# Fitting an antibody to a helical face of ribosomal protein uL29

How does an antibody grip a helical surface where exposed aromatic rings sit among amides and charged side chains? Greasy groups gain from being buried, while their polar neighbours need something in return for the water they give up. That is our problem on large ribosomal subunit protein uL29 from Symbiobacterium thermophilum.

Here is the target sequence: MKVKEIREMSTEEIKAKVAELKEELFNLRFQLAVNNLENTARIREVRRAIAQCKTVIRERELKAQGEVKA

And here is the starting antibody Fv: VH: QVQLVQSGAEVKKPGASVKVSCKASGYTFLRHEINWVRQAPRQGLEWMGMINPYQNLLRYAQKFKDRVTMTRDTSTSTVYMELSSLRSEDTAVYYCARTLARYVPNLALAYWGQGTLVTVSS VL: DIVMTQTPLSLSVTPGQPASISCRSSESVVDDDGDNLLYWYLHKPGQPPQLLIYLASNRASGVPDRFSGSGSGTDFTLKISRVEAEDVGVYYCMQSLNLLLTFGGGTKVEIK

Predicted structure:
């Protein structure tokens, strides 16, 4: 998932995506813990996507704070 | 309301097996793990394992891995814990417990069944 | 397995006085994201265990604010600012690193 795609989503859509990614991450970690995970790189991909989503959310929050103060 | 209702007390002889049920209600069964925890008389709490009911994936404590089997029936929202080759030291109250939230890393055990006494008489 | 060691084994407290319970793990219980995978429970006779604290310092719903958790890594503390009669029971810490859960041995709290 690329940052460009994330920036095209609404903040509400990004928050929903974060929830989905967190559920996927838990399932992947469970699969890894029981030696039932074939795609171990997916864990890193999901963690990266969550971080990118959170970054965009934070940027929009800071922008909203600046607009209110201005 | 989240509710976990367990099967009734059991009396077993050494060498037998016991299967305890835990019927879940008040939430989406597939979205939360169920854990099994026991307490023998004058002992502390002891975790036995957990089941992810969505993927039917299991994690057992090393102590029990050769004797415990956890299963689920999604049509009845019920999990089962079966302990085989029973010994007198397996006399305990057995609890099922659901996690608080699905999000990693929170595996807090927030909702507990009423407990099931299993007595193994020697 | 990660061993959880609680001290003291028992604690006799005058009502209204503070209490403090220590939990030490044999290895760090911090996950890759920096979260402390540490939990506190109260087990009263005749009842199932009750969750008090999750992720080291967060109170569970309905838990009075006289309960607080702190610590990180291998050393954790549960504090009760003013012990009440209803707080009597055995307190357990638990860790959940790598989806392998282990409990401490318990700390019995009594009113003297």
């Amino acid at each position: 998932m690329k940052v460009k795609e994330i920036r095209e989503m609404s903040t509400e859509e990004i928050k929903a995506k974060v929830a989905e990614l967190k559920e996927e991450l838990f399932n992947l970690r469970f699969q890894l813990a029981v030696n039932n995970l074939e795609n171990t790189a997916r864990i890193r991909e999901v963690r990266r996507a969550i971080a990118q989503c959170k970054t965009v959310i934070r940027e929009r929050e800071l922008k909203a704070q600046g607009e209110v103060k201005a | 309301q989240v509710q976990l209702v367990q099967s009734g007390a059991e009396v077993k002889k050494p060498g037998a097996s016991v299967k305890v049920s835990c019927k879940a209600s008040g939430y989406t069964f597939l979205r939360h793990e169920i854990n099994w925890v026991r307490q023998a008389p004058r002992q502390g709490l002891e975790w036995m394992g957990m089941i992810n009911p969505y993927q039917n994936l299991l994690r057992y404590a090393q102590k029990f891995k050769d004797r415990v089997t956890m299963t689920r029936d999604t049509s009845t929202s019920t999990v089962y814990m079966e302990l085989s080759s029973l010994r007198s030291e397996d006399t305990a109250v057995y609890y099922c417990a659901r996690t608080l939230a699905r999000y990693v890393p929170n595996l807090a055990l927030a909702y507990w069944g009423q407990g099931t006494l299993v007595t193994v008489s020697s | 397995d990660i061993v959880m060691t609680q001290t003291p084994l028992s604690l006799s407290v005058t009502p209204g006085q503070p209490a403090s319970i220590s939990c030490r793990s044999s290895e760090s219980v911090v996950d890759d994201d920096g979260d402390n995978l540490l939990y506190w429970y109260l087990h009263k006779p005749g009842q199932p265990p009750q969750l008090l604290i999750y992720l080291a310092s967060n109170r569970a719903s309905g838990v009075p604010d006289r309960f607080s958790g702190s610590g990180s890594g291998t050393d954790f503390t549960l504090k009760i600012s003013r012990v009440e009669a209803e707080d009597v029971g055995v307190y357990y810490c638990m860790q959940s690193l790598n989806l392998l859960l282990t409990f401490g041995g318990g700390t019995k709290v009594e009113i003297k």

Every structure and outcome here comes from computation, and no affinity has been measured. I call antibody residues heavy or light, numbered sequentially along each chain, and all other residues belong to the target. We compare each design with the baseline, meaning the best design so far.

## 1. Heavy Tyr103Val

We begin in CDR-H3 with heavy Tyr103Val, and predicted affinity is about the same. The tyrosine rests against target Lys22, but the valine variant cannot be placed reliably, so we cannot say what becomes of that contact. The starting design remains the baseline.

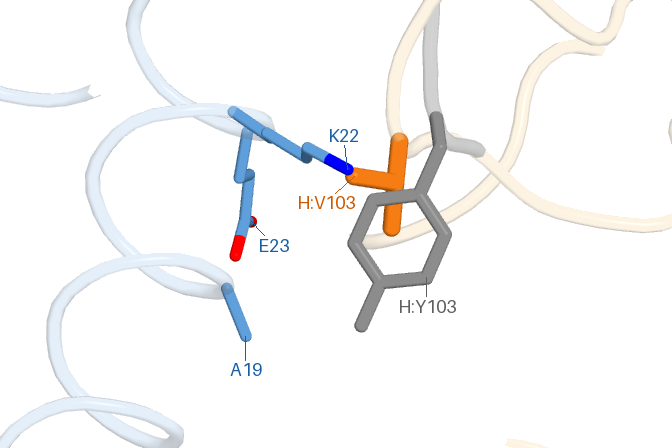
Heavy Tyr103Val is shown with the old side chain in gray, the new one in orange, and target Ala19, Lys22 and Glu23 in blue. These views use one predicted model apiece and draw its polar contacts as dashes; the description keeps to bonds found in a majority of the models.

## 2. Heavy Arg102Trp and Tyr103Ile

Pairing heavy Arg102Trp with heavy Tyr103Ile lowers predicted affinity. In the baseline, the arginine lies against target Phe26 and hydrogen-bonds to Asn27, while the tyrosine meets Lys22. Disturbing those contacts may be costly, but the new pose is uncertain and we cannot divide the effect between the replacements. We keep neither.

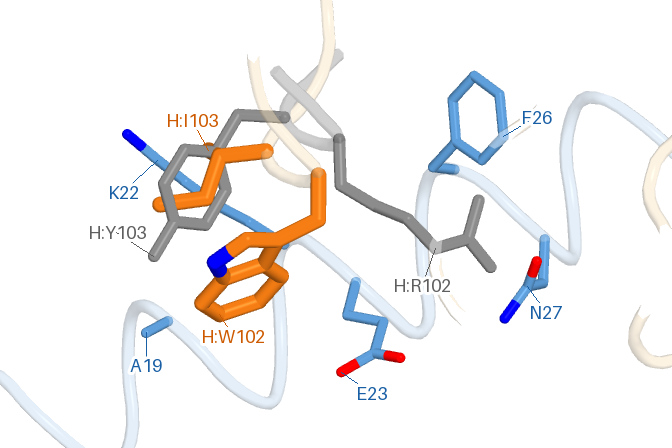
Heavy Arg102Trp and Tyr103Ile appear with target Lys22, Glu23, Phe26 and Asn27.

## 3. Heavy Tyr103Phe

With heavy Tyr103Phe, predicted affinity hardly moves. This removes the hydroxyl from the ring beside target Lys22, and again there is no trustworthy pose to inspect. Since valine is also tolerated, the starting design seems to depend little on this tyrosine. The baseline stands.

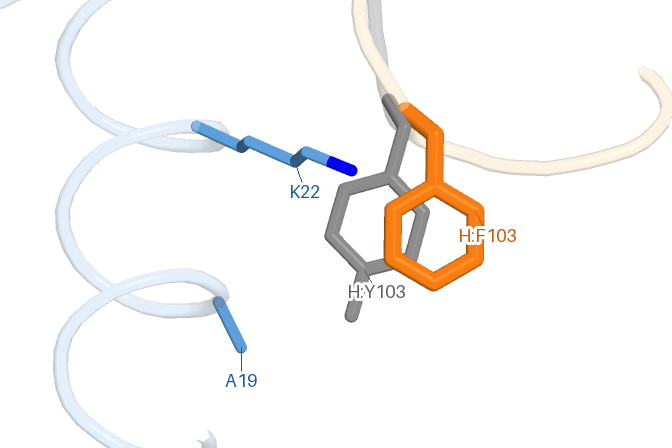
Heavy Tyr103Phe is drawn with target Ala19 and Lys22.

## 4. Heavy Gln55Leu

Now we move to CDR-H2 for heavy Gln55Leu, and predicted affinity is higher. Glutamine packs only against target Gln31, whereas leucine reaches Asn27 and Phe30 as well. A branched hydrocarbon plausibly covers that exposed ring better than an amide does. Although heavy Arg102 loses its packing with Phe26, this becomes our baseline.

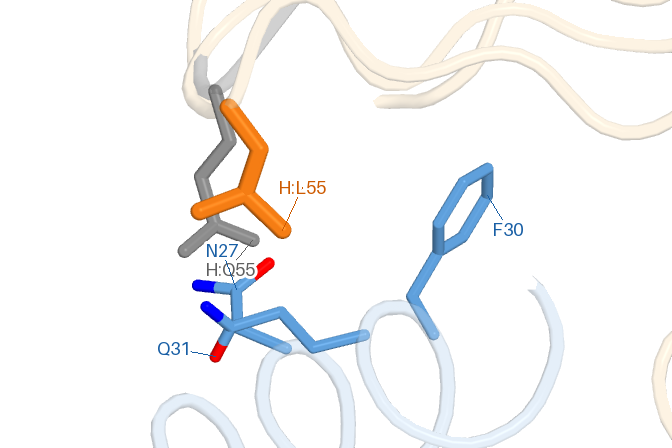
Heavy Gln55Leu is shown with target Asn27, Phe30 and Gln31.

## 5. Heavy Tyr54Gly

Next door, heavy Tyr54Gly gives lower predicted affinity. The tyrosine only grazes target Asn27, and glycine makes no lasting contact. Elsewhere, heavy Val104 picks up Lys22 and heavy Arg59 lets go of Val34. The ring may help support the loop, or glycine may make it too flexible. Tyrosine stays.

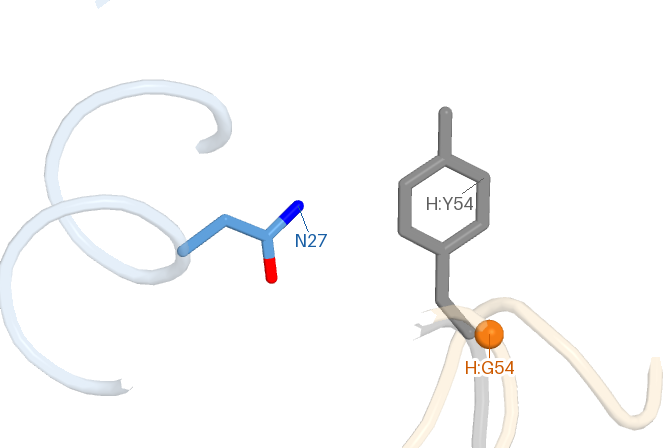
Heavy Tyr54Gly appears with target Asn27.

## 6. Heavy Leu58Ala

Further along CDR-H2, heavy Leu58Ala gives higher predicted affinity. Both side chains merely brush target Phe30 and Val34. Meanwhile, heavy Val104 loses contact with Leu25, and light Asp33 loses its salt bridge to Arg29. These contacts do not explain the gain, but we carry alanine forward.

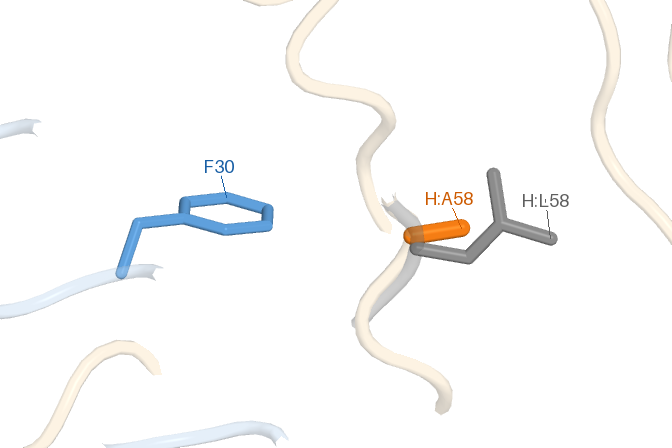
Heavy Leu58Ala is drawn with target Phe30.

## 7. Heavy Asn52Asp

Predicted affinity is far lower with heavy Asn52Asp. Both residues pack against target Phe30, but only asparagine hydrogen-bonds to Asn27. Aspartate has nearly the same shape, yet lacks the amide donor and puts a charge beside an aromatic ring, which probably accounts for the penalty. Heavy Val104 regains Leu25, but we keep asparagine.

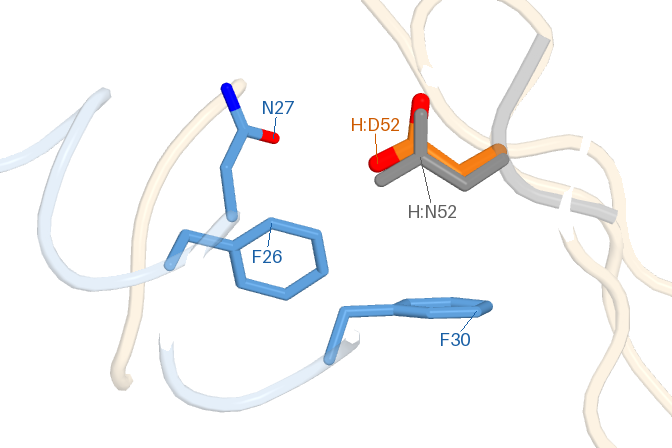
Heavy Asn52Asp is shown with target Phe26, Asn27 and Phe30.

## 8. Heavy Leu55Asn

Heavy Leu55Asn sends predicted affinity much lower. Where leucine covers target Asn27, Phe30 and Gln31, asparagine manages only a faint touch on Gln31. A short polar side chain appears poorly suited to covering this patch, and the baseline keeps leucine.

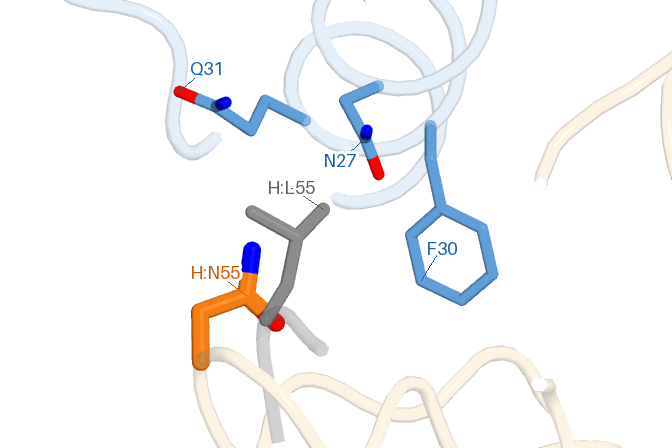
Heavy Leu55Asn appears with target Asn27, Phe30 and Gln31.

## 9. Heavy Leu55Gln and Val104Arg

When we combine heavy Leu55Gln with heavy Val104Arg, predicted affinity is lower. Glutamine contacts target Asn27 and Gln31, even hydrogen-bonding to the Asn27 backbone, but gives up Phe30. In CDR-H3, arginine lies against Phe26 as valine does. Heavy Leu57 also gains Gln31, and heavy Arg59 gains Phe30.

Design 4 makes the loss of leucine a reasonable suspect, though the arginine's effect is not isolated. Neither replacement goes forward.

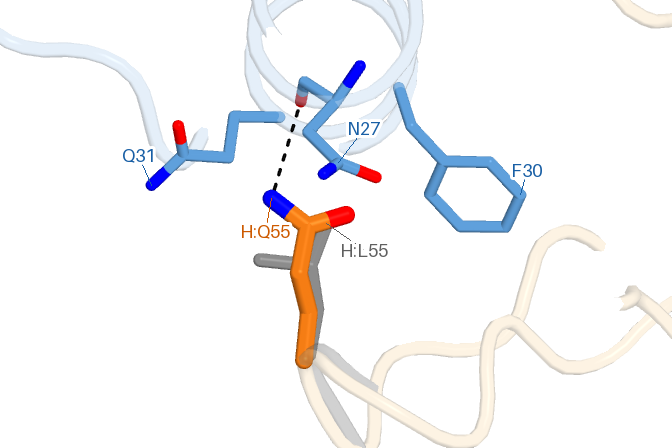
Heavy Leu55Gln is drawn with target Asn27, Phe30 and Gln31.

## 10. Heavy Leu57Ser

For heavy Leu57Ser, predicted affinity comes out lower. This CDR-H2 leucine spans target Phe30, Val34 and the loop residue Asn36, while serine scarcely reaches the first two. The likely cost is lost hydrophobic cover, even though heavy Val104 adds a contact with Leu25. We retain leucine.

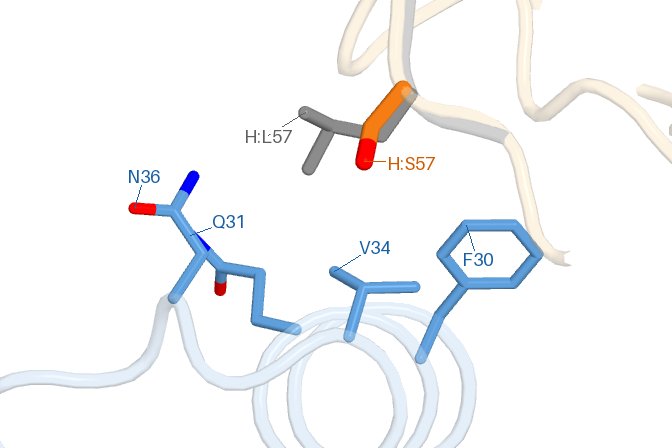
Heavy Leu57Ser is shown with target Phe30, Gln31, Val34 and Asn36.

## 11. Heavy Leu55Phe

We try a ring with heavy Leu55Phe, and predicted affinity is far lower. Phenylalanine preserves the contacts with target Asn27 and Gln31 but misses Phe30. Hydrophobicity alone therefore seems insufficient: of the residues tried here, only leucine packs against that ring, presumably because its shape fits. The baseline is unchanged.

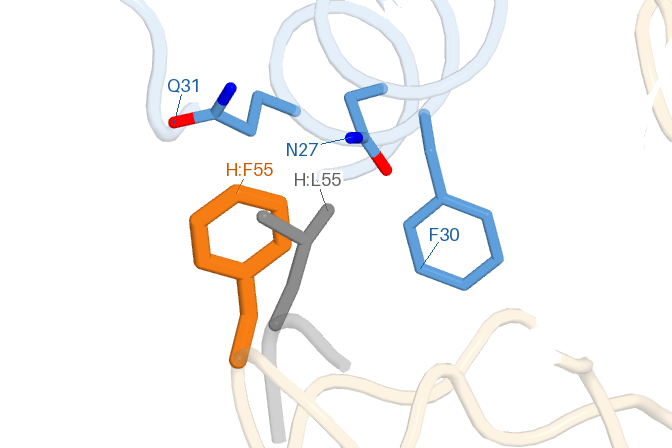
Heavy Leu55Phe appears with target Asn27, Phe30 and Gln31.

## 12. Heavy Met50Val

At the base of CDR-H2, heavy Met50Val lowers predicted affinity. Either side chain contacts target Phe30, while the replacement brings heavy Glu33 onto Phe30 and takes heavy Tyr103 off Lys22. The longer, flexible methionine may fill the space better, though the contacts leave this unsettled. Methionine stays.

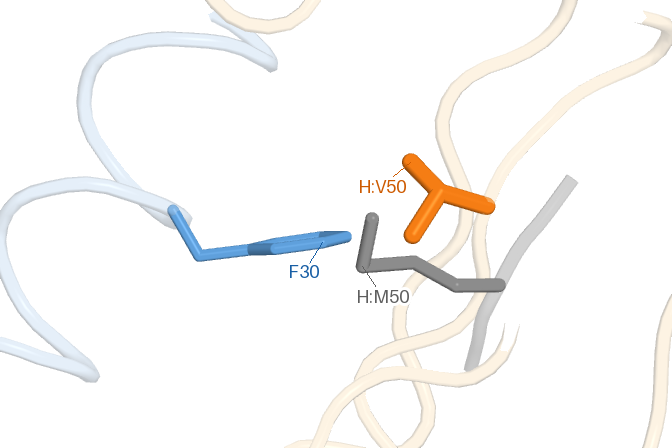
Heavy Met50Val is drawn with target Phe30.

## 13. Heavy Val104Ser

Back in CDR-H3, predicted affinity is higher with heavy Val104Ser. Valine packs against target Phe26 and serine only skims it, so we look to the surroundings. Heavy Tyr103 moves from Lys22 to Phe26, and heavy Leu57 gains Gln31. Light Asp32 forms a salt bridge with Arg29, while the bridges from heavy Arg31 to Glu23 and from light Asp33 to Arg47 disappear.

Removing the branched valine may let the interface settle differently, with the neighbouring aromatic taking over at Phe26. This is our new baseline.

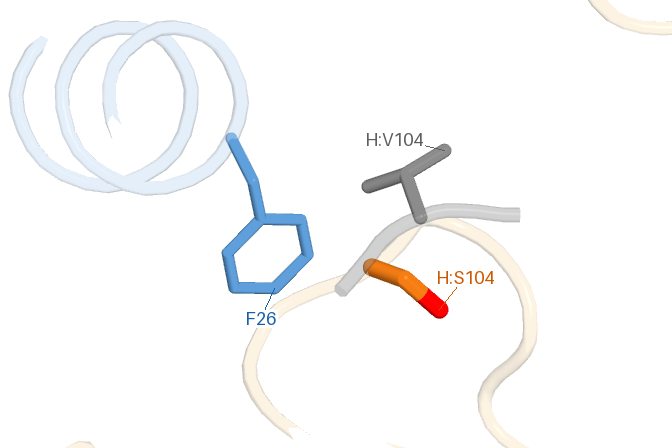
Heavy Val104Ser is shown with target Phe26, with the old binder laid onto the new pose.

## 14. Heavy Arg102Pro and Tyr103Phe

Together, heavy Arg102Pro and heavy Tyr103Phe yield higher predicted affinity. The arginine, by now, forms a salt bridge with target Glu23, which proline hardly reaches. Phenylalanine keeps the tyrosine's contacts with Phe26 and Asn27 and adds Glu23. Heavy Arg31 recovers its bridge to Glu23, and heavy Tyr54 settles against Asn27.

Proline may restrain the loop in a shape that presents the ring well. However, design 3 tests phenylalanine on a different baseline, so we cannot credit either replacement alone. Both go forward.

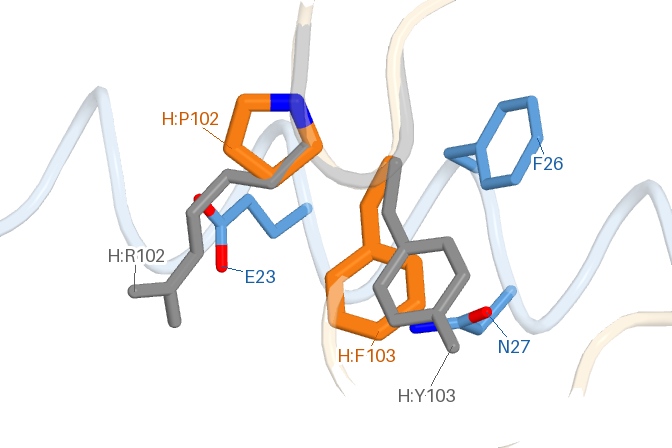
Heavy Arg102Pro and Tyr103Phe appear with target Glu23, Phe26 and Asn27.

## 15. Light Leu99Met

In CDR-L3, light Leu99Met leaves predicted affinity essentially unchanged. Both side chains lie against target Phe26 and Phe30, and methionine also reaches Arg29. Either hydrophobic residue seems adequate for these rings, so we stay with leucine.

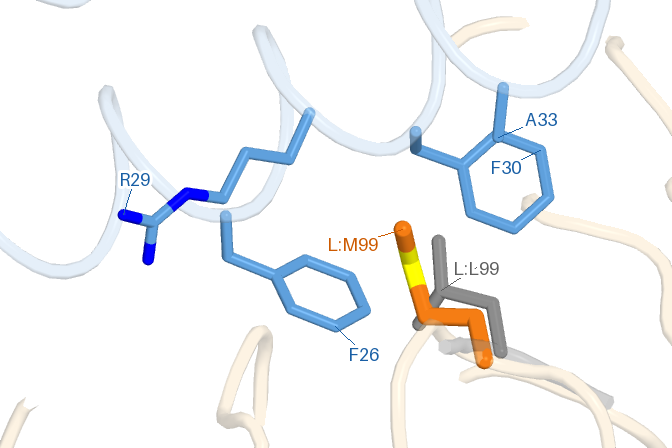
Light Leu99Met is drawn with target Phe26, Arg29, Phe30 and Ala33.

## 16. Heavy Ser104Lys and light Asp32Gly

With heavy Ser104Lys and light Asp32Gly combined, predicted affinity holds about level. Lysine, like serine, makes only glancing contact with target Phe26. Glycine in CDR-L1 removes the salt bridges to Arg29 and Arg47 and offers no stable contact instead. Those bridges may be worth little in competition with water, or the replacements may offset each other. We adopt neither.

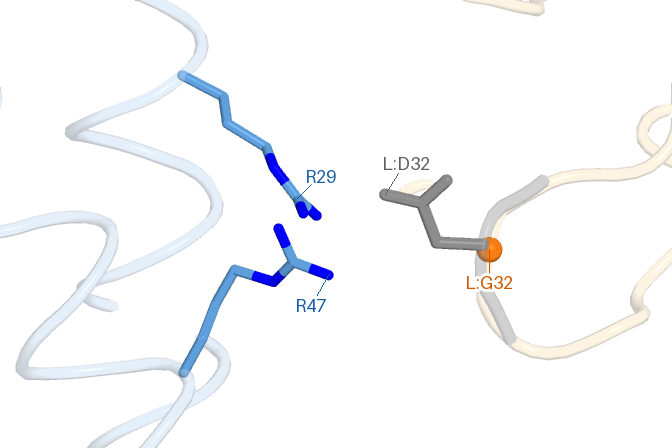
Light Asp32Gly is shown with target Arg29 and Arg47.

## 17. Heavy Arg59Ile

Heavy Arg59Ile, in CDR-H2, produces about the same predicted affinity. Isoleucine keeps the packing against target Ala33 and Val34, loses the hydrogen bond to the Ala33 backbone, and adds Phe30. Light Asp33 also gains a salt bridge to Lys22. The gains may balance the lost bond, and the baseline keeps arginine.

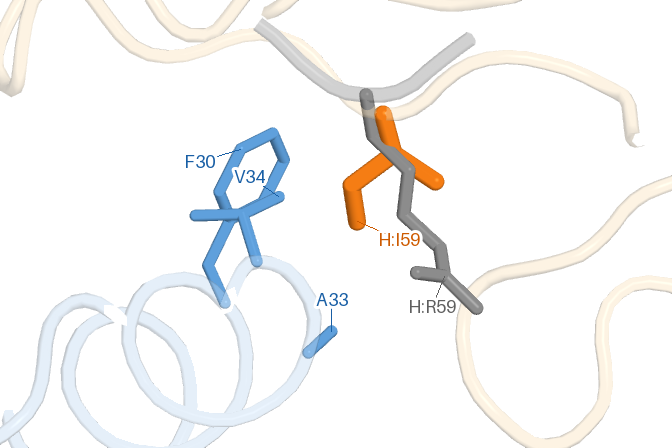
Heavy Arg59Ile appears with target Phe30, Ala33 and Val34.

## What this target asks of a binder

The best overall is design 14, whose predicted affinity is far higher than that of the start and whose interface is modelled with confidence. It carries heavy Gln55Leu, Leu58Ala, Arg102Pro, Tyr103Phe and Val104Ser.

Here is its sequence: VH: QVQLVQSGAEVKKPGASVKVSCKASGYTFLRHEINWVRQAPRQGLEWMGMINPYLNLARYAQKFKDRVTMTRDTSTSTVYMELSSLRSEDTAVYYCARTLAPFSPNLALAYWGQGTLVTVSS VL: DIVMTQTPLSLSVTPGQPASISCRSSESVVDDDGDNLLYWYLHKPGQPPQLLIYLASNRASGVPDRFSGSGSGTDFTLKISRVEAEDVGVYYCMQSLNLLLTFGGGTKVEIK

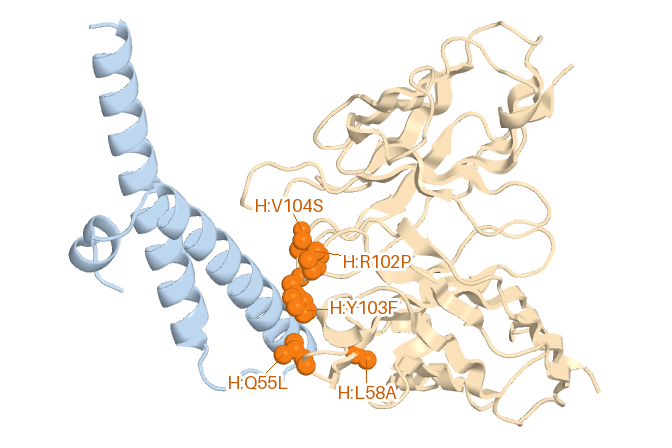
The whole final complex has the target in pale blue and the binder in pale orange, with side chains that differ from the start as orange spheres.

The predictions favor well-fitted hydrophobic cover around target Phe30, supplied by heavy Met50, Leu55 and Leu57, alongside a neutral amide at heavy position 52 that hydrogen-bonds to Asn27. In the same loop, they prefer tyrosine to glycine at heavy 54 and alanine to leucine at heavy 58.

Target Phe26 is covered by heavy Glu33, Phe103 and Leu107, together with light Leu99, where methionine also serves. Here the predictions favor heavy Pro102 and Phe103 as a pair, and serine over valine at heavy 104. Complementary charges complete the site, with heavy Arg31 facing target Glu23 and light Asp32 facing Arg29 and Arg47, although no design shows these bridges to be essential.

To preserve predicted affinity, avoid aspartate at heavy 52, an amide or a bulky phenyl ring at heavy 55, and trimming heavy 50, 54 or 57. Above all, the predictions favor side chains shaped to fit around Phe30 while keeping a hydrogen-bond partner for Asn27.